# Fitting a helical minibinder to an acidic surface

The site on phosphoribosyl 1,2-cyclic phosphodiesterase posed a problem of mixed chemistry. Its hydrophobic side chains lay scattered among carboxylates and amides, so a binder had to cover the greasy patches without stranding their polar neighbours. All structures and binding changes described here were computed, not measured.

Target sequence: MRICPIASGSSGNCIYVGSDDTHLIVDCGISGKRATAGINSLDISMDDISGILVTHEHTDHIGGLGVLARRYGIPIFTTPMTADAILRSPGIGKIDPCLFNDVSPDVPFMIGDIEINPLRVSHDAIDPVAYRFKSGSSKGAVVTDLGFYNDYIVEGLKGLDVLMIESNHDINMLQVGPYPYPLKQRILSDKGHLSNESAGKLLCEVLHDDMKHIILGHLSHENNLPELAFESVRAEITVSDIPYNGGDFPISVAKRHEPSLCVGF

Starting binder: MSEIERVLESVYERIQRRRRRIGDGDRGFRSSLARFELLAEAFFTIFQKASARGDDAQMDRLLRALRNLRDKVSQ

Backbone model:
Amino acid sequence: MRICPIASGSSGNCIYVGSDDTHLIVDCGISGKRATAGINSLDISMDDISGILVTHEHTDHIGGLGVLARRYGIPIFTTPMTADAILRSPGIGKIDPCLFNDVSPDVPFMIGDIEINPLRVSHDAIDPVAYRFKSGSSKGAVVTDLGFYNDYIVEGLKGLDVLMIESNHDINMLQVGPYPYPLKQRILSDKGHLSNESAGKLLCEVLHDDMKHIILGHLSHENNLPELAFESVRAEITVSDIPYNGGDFPISVAKRHEPSLCVGF
Amino acid sequence: MSEIERVLESVYERIQRRRRRIGDGDRGFRSSLARFELLAEAFFTIFQKASARGDDAQMDRLLRALRNLRDKVSQ
């Protein structure tokens, strides 16, 4: 399988996930033009995309969804409550309701040769999920918005070859930064976003000897930096009471404005 | 000595004072001190890169963030 972040951040999210035979998109918060260009850079046609999985209804995850749906007629997979929120979004335009396919947390389903398991996440949206993927022996997950993790999330993210997780902010940069106090508190809340430290701590619960790669994503432009997220997560792995150091696993940071490293597994 | 270097030196001094008081018995707190040290070094390195490209706004944000980290070591 492959995971490639096409775009990641507050200005828009779009992640490619695929096997040799099946090609999926997780969210589309960027323009249809940028999404198409990103997919084409992987030598894949938009006509070969079997589905768009949507995590939640925030604009940075759906802003380009209407364009893709109208232009290419691609099936959309999300929860019923998220589908209703998408259809009521003022800027989405017309989407054929027949494109929507219902998913439920903890109910696995197939698209082609890829098994998809939606995981319930803690985030400030109507019915937010993340997605775990399996094809043959290959296992991966994409978790872009997560405010809090517990044993449910830890169990859902065990045994993976590749994990893309949120590393939204450095706590110090957020605390001294220019955001109004209510916004700082919302980001720090259980329905907000994982800090670099919290992302590192979650990794310490799910790392194993056969882990192949970690992708850090959904970085705040104002309250983070790519190298800071990278070093903070590595620092957390190194200082934790686990049999690993921060250099033991490949870690990449998803780019904001262009396709990132395509990770095979 | 530049301001970022003075703040980094203060972080190391506070970490060393806390290590002398704690000893070997509190592994969780020793992990927290090691985390502060590694993160402070990351802030300093990234600040130096911002300085080399003349990014004064980013230098200011990194300096303020490192001061905030320093104050937590004292707590």

The 75-residue binder met the site mainly through its second and third helices. Below, residues numbered up to 75 belong to the binder, and higher numbers to the target. Each step modified the incumbent, the best design so far.

## 1. Phe43→Tyr

The bottom line on Phe43→Tyr was improved predicted binding. On helix 2, phenylalanine had rested against Leu228. Tyrosine kept that contact while also touching and hydrogen-bonding to Asp170 and Asn172. Its hydroxyl probably suited this border between nonpolar and polar surface. The variant became the incumbent.

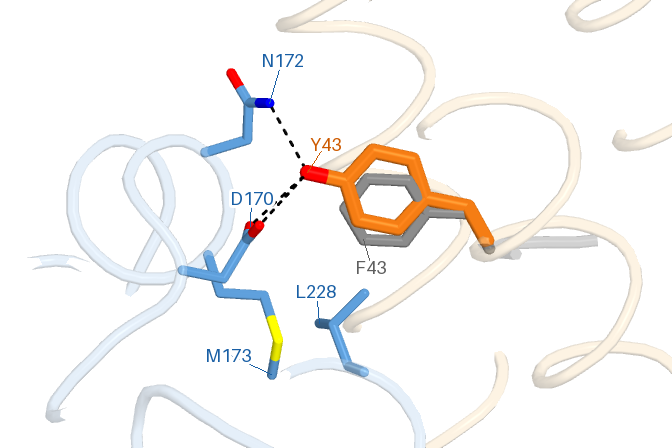
Phe43→Tyr near Asp170, Asn172 and Leu228, with the old side chain gray, the new one orange and target residues blue. Here and below, any dashes link polar atoms that lie close in one sampled model; the description keeps to bonds found in a majority of the models.

## 2. Ala42→Asn/Arg64→Gln

Introducing Ala42→Asn/Arg64→Gln gave tighter modelled binding. Asn42 lay against Glu231, as alanine had. On helix 3, Gln64 gave up arginine's backbone hydrogen bond to Val176 and only grazed that residue, while Leu38 gained contact with Val239. These changes did not clearly explain the gain, but both replacements were carried forward.

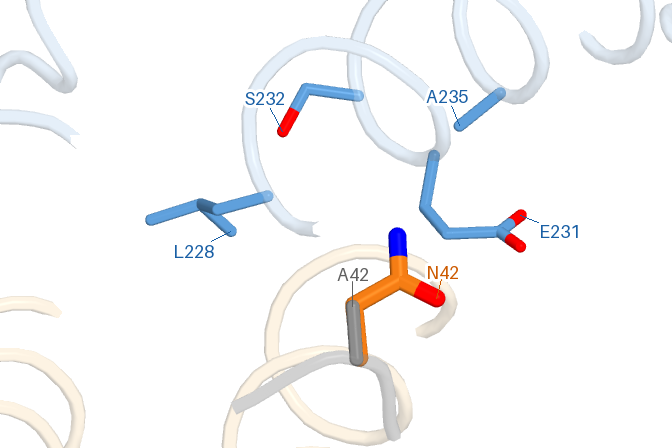
Ala42→Asn beside Leu228, Glu231, Ser232 and Ala235.

## 3. Arg35→Asp/Leu39→Phe

For Arg35→Asp/Leu39→Phe, predicted binding showed a large loss relative to the incumbent, and no reliable complex emerged. Arg35, on helix 2, had formed salt bridges with Glu197 and Glu236, which would plausibly repel aspartate. Leu39 had only brushed the surface around Leu228, where a larger ring may not have fitted. Either could have been responsible, and neither was kept.

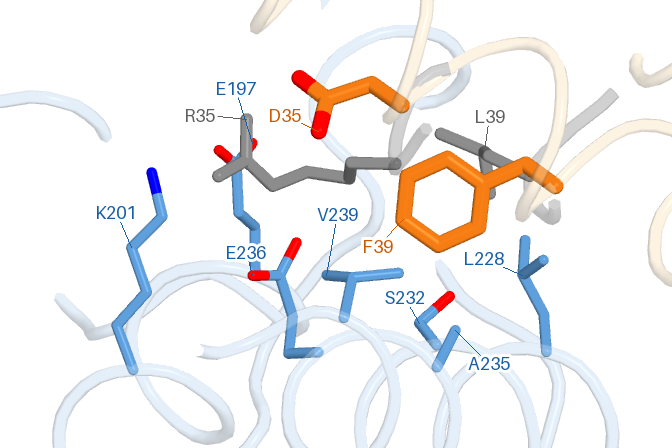
Arg35→Asp/Leu39→Phe with Glu197, Lys201, Leu228 and Glu236.

## 4. Ser31→Arg/Gln58→Tyr/Arg61→Gln/Asn68→Leu

Ser31→Arg/Gln58→Tyr/Arg61→Gln/Asn68→Leu came out with improved predicted binding. On helix 2, Arg31 traded serine's hydrogen bond to the Val239 backbone for packing against Val239 and Ser240, while Leu38 lost its Val239 contact. In the loop, Tyr58 still covered Leu225 and added a hydrogen bond to the His221 backbone.

On helix 3, Gln61 preserved arginine's bond to the Glu222 backbone and added bonds to Asn223 and the Met173 backbone. Leu68 gave up hydrogen bonds to Asn172 and Gln175, instead nestling against both and Val176. No single replacement could be credited, and all four entered the incumbent.

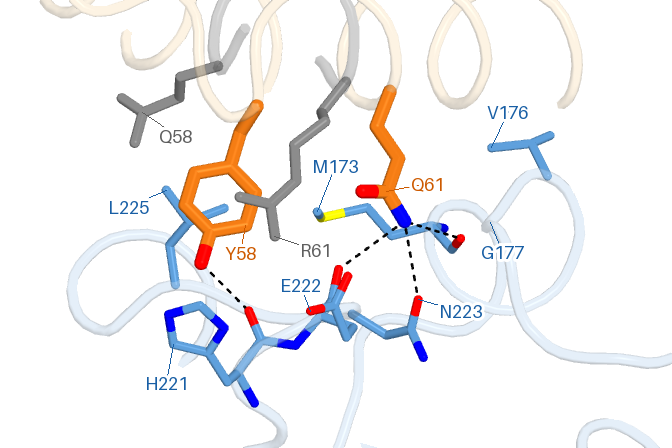
Arg61→Gln and Gln58→Tyr near Met173, His221, Glu222, Asn223 and Leu225.

## 5. Asp24→Pro/Lys49→Ala/Tyr58→Thr/Leu68→Arg

With Asp24→Pro/Lys49→Ala/Tyr58→Thr/Leu68→Arg, modelled binding became much looser. Loop position 24 had no lasting target contact either way. Ala49 removed helix 2's salt bridge to Glu227, and Thr58 retained Leu225 but lost the His221 bond. Arg68 kept leucine's neighbours and bonded to Asn172, while Lys72 lost its bond there and Gln61 lost those to Met173 and Asn223. The cause could not be isolated, and the incumbent stood.

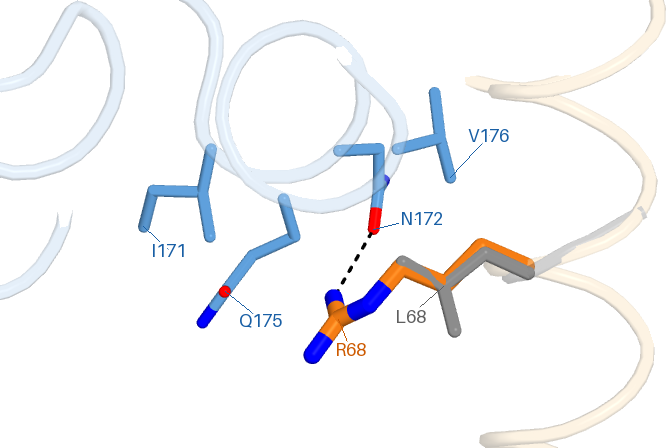
Leu68→Arg beside Asn172, Gln175 and Val176.

## 6. Tyr43→Asp

When Tyr43→Asp was examined, predicted binding fell far below the incumbent's, with no dependable pose. Tyrosine had spanned Leu228, Asp170 and Asn172. Aspartate lacked the ring and would bring negative charge toward Asp170, a likely double penalty. Tyrosine stayed.

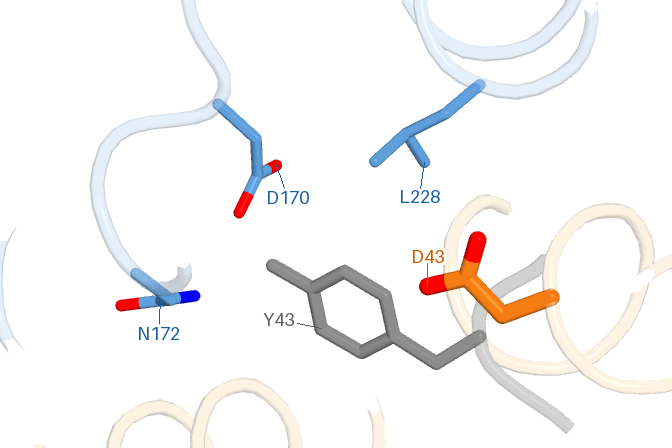
Tyr43→Asp laid onto the earlier design's pose, with Asp170, Asn172 and Leu228.

## 7. Ile46→Val/Leu68→Pro

The verdict on Ile46→Val/Leu68→Pro was much poorer predicted binding, again without a trustworthy complex. Ile46, on helix 2, had leaned on Glu227 and Leu228, and valine offered less reach. Proline, lacking a backbone NH, may have distorted helix 3 where Leu68 had met the target. Their effects were inseparable, and both were discarded.

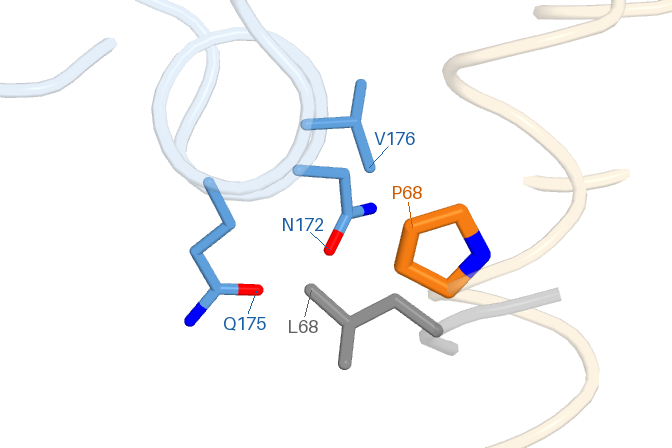
Leu68→Pro near Asn172, Gln175 and Val176.

## 8. Tyr58→Val/Ser74→Asp

Introducing Tyr58→Val/Ser74→Asp left modelled binding about steady. Val58 still covered Leu225, and Leu62 gained contact there. Position 74, on helix 3, made no stable contact before or after. The His221 hydrogen bond disappeared, as did Gln61's bonds to Met173 and Asn223, suggesting that these were dispensable or compensated. The incumbent remained.

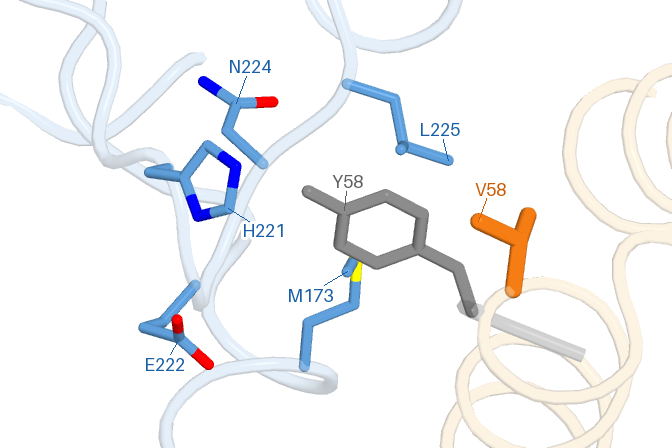
Tyr58→Val near His221, Glu222 and Leu225.

## 9. Leu68→Ser

For Leu68→Ser, the result was a large predicted loss in binding. Serine hydrogen-bonded to Asn172 but no longer reached Gln175 or Val176. The bonds from positions 58 and 61 that vanished in step 8 vanished here too. Since that earlier loss had been tolerated, reduced coverage at position 68 seemed the likelier cause. Leucine was retained.

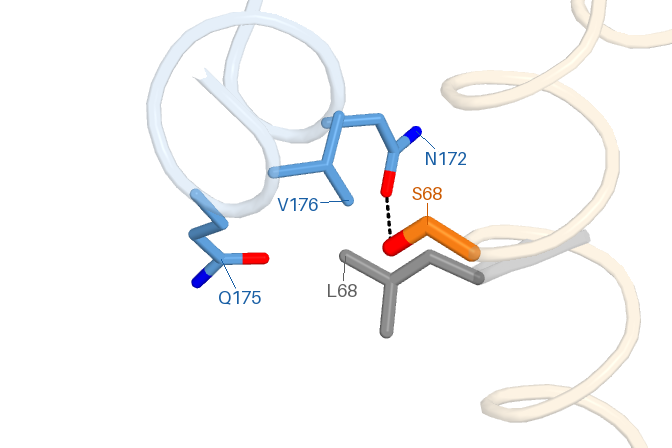
Leu68→Ser beside Asn172, Gln175 and Val176.

## 10. Tyr43→Asp/Ile46→Thr

Tyr43→Asp/Ile46→Thr came out with far poorer predicted binding and no credible pose. Both original side chains had covered Leu228, and both replacements were smaller and more polar. Asp43 alone had already produced such a result, so little could be learned about Thr46. Neither was adopted.

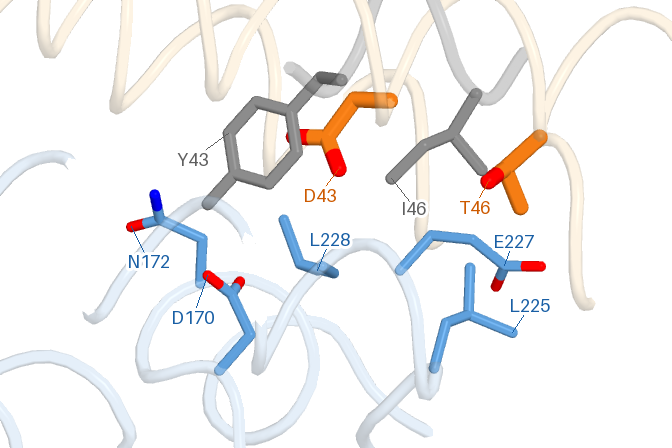
Tyr43→Asp/Ile46→Thr with Asp170, Asn172, Glu227 and Leu228.

## 11. Ala34→Gly/Arg35→Lys

With Ala34→Gly/Arg35→Lys, modelled binding loosened. Glycine removed the methyl group that had rested on Val239 and may have destabilized helix 2. Lys35 formed salt bridges with Glu197 and Glu236 and touched Val239, though like arginine it sat near the similarly charged Lys201. Glycine was a plausible but unproven cause, and the pair was dropped.

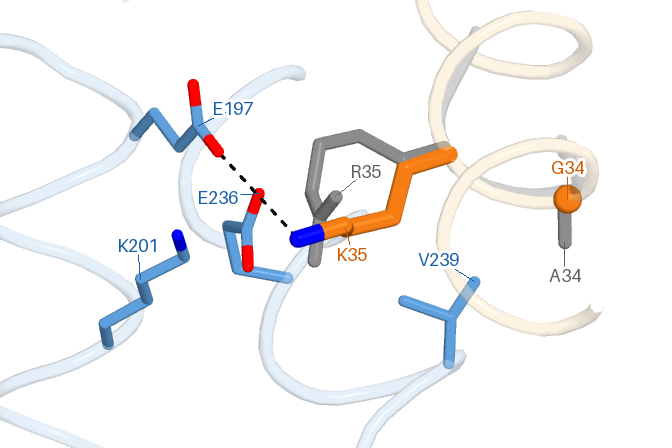
Ala34→Gly/Arg35→Lys near Glu197, Lys201, Glu236 and Val239.

## 12. Thr45→Ser

Predicted binding for Thr45→Ser was about level with the incumbent's. Both side chains merely skimmed Glu227 from helix 2, so the missing methyl group apparently mattered little. Threonine stayed.

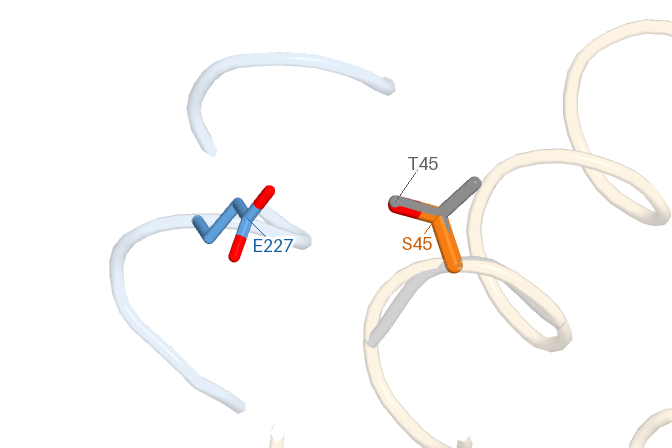
Thr45→Ser beside Glu227.

## 13. Arg35→Tyr

The bottom line on Arg35→Tyr was essentially unaffected predicted binding. Tyrosine gave up the Glu236 salt bridge but avoided the like charge of Lys201, and lay across Glu197, Ser232, Ala235 and Glu236. Broader packing and reduced repulsion may have offset the lost ion pair. Arginine remained, although its charge appeared optional.

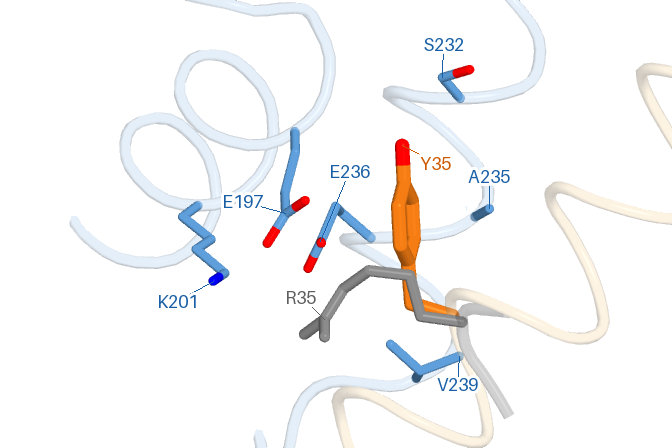
Arg35→Tyr with Glu197, Lys201, Ser232, Ala235 and Glu236.

## 14. Lys49→Arg

Introducing Lys49→Arg held modelled binding roughly steady. Arginine preserved the salt bridge to Glu227, suggesting that either long, positive side chain could serve. The incumbent kept lysine.

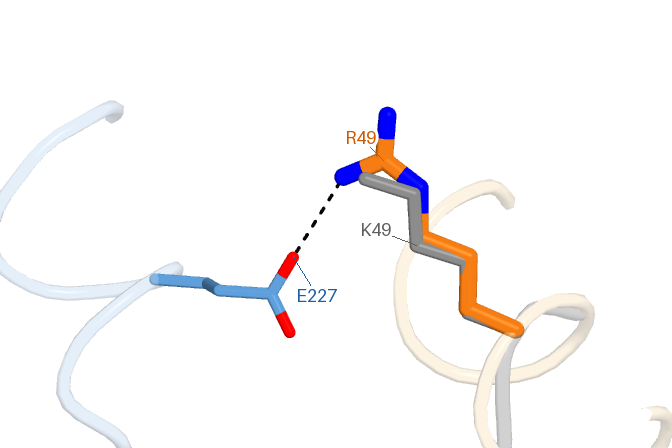
Lys49→Arg beside Glu227.

## 15. Arg31→Val/Arg35→Ile/Leu62→Phe/Gln64→Glu

For Arg31→Val/Arg35→Ile/Leu62→Phe/Gln64→Glu, predicted binding showed a large loss, and the binder adopted a different pose. Position 31 moved from Val239 and Ser240 to Met173 and Leu225, while position 35 left its glutamates and only grazed Leu228. On helix 3, position 62 lost its faint contact with Met173 and Leu225, and position 64 left Val176. Removing two positive charges and adding a negative one may have disfavored the original placement on this acidic surface. None was kept.

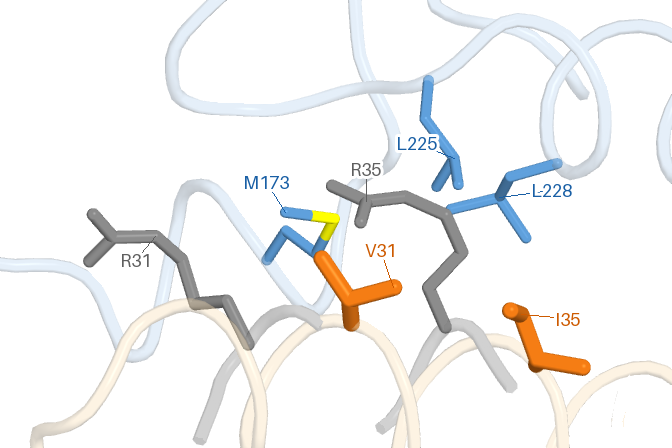
Arg31→Val and Arg35→Ile, with the old binder laid onto the new pose, near Met173, Leu225 and Leu228.

## 16. Arg31→Met/Leu68→Lys

The verdict on Arg31→Met/Leu68→Lys was much poorer predicted binding. Met31 touched Ser240 but not Val239, which Leu38 picked up, and Gln61 again lost its Met173 and Asn223 bonds. Lys68 kept leucine's neighbours. Burying its charge may have been costly, but the contacts did not explain so large a loss. The incumbent was unchanged.

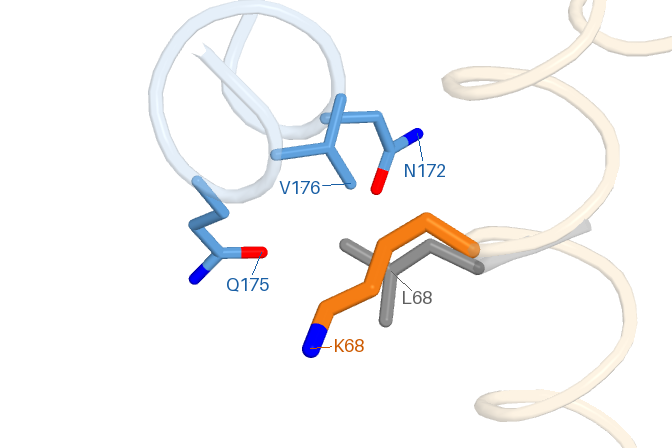
Leu68→Lys beside Asn172, Gln175 and Val176.

## What this target wants from a binder

The best design came from step 4, combining the replacements of steps 1, 2 and 4, and its predicted binding was far better than the starting binder's.

Final binder: MSEIERVLESVYERIQRRRRRIGDGDRGFRRSLARFELLAENYFTIFQKASARGDDAYMDQLLQALRLLRDKVSQ

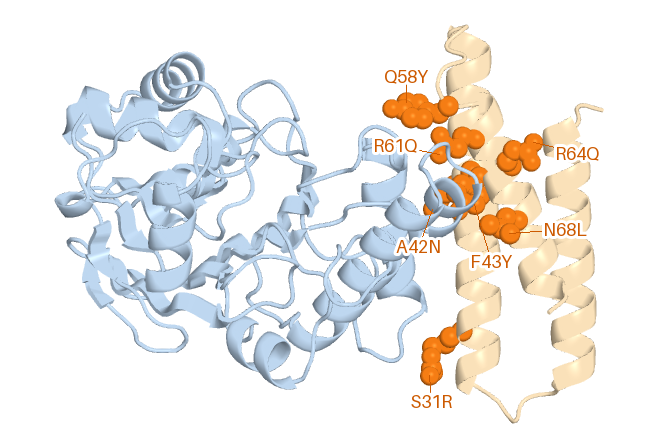
The whole final complex, with the target pale blue, the binder pale orange and side chains that differ from the start as orange spheres.

The predictions most clearly favored tyrosine at position 43, covering Leu228 while hydrogen-bonding to Asp170 and Asn172, and leucine at 68, spanning Asn172, Gln175 and Val176. Position 35 accepted arginine or tyrosine, both large enough to lie across the glutamates. Position 49 accepted either lysine or arginine opposite Glu227, while 45 and 58 tolerated smaller side chains.

The rest of the modelled interface was less directly tested. Arg31 and Ala34 met Val239, Leu38 met Ala235, Asn42 met Glu231 and Ile46 met Leu228. On helix 3, Gln64 and Ala65 supplied packing, and Gln61 and Lys72 supplied hydrogen bonds.

The predictions argued against aspartate at 43 and serine at 68. On weaker evidence from combined replacements, they also discouraged aspartate at 35, positive charge at 68, and glycine or proline within the contacting helices. Overall, they favored side chains that covered the hydrophobic patches while suiting the polar groups alongside.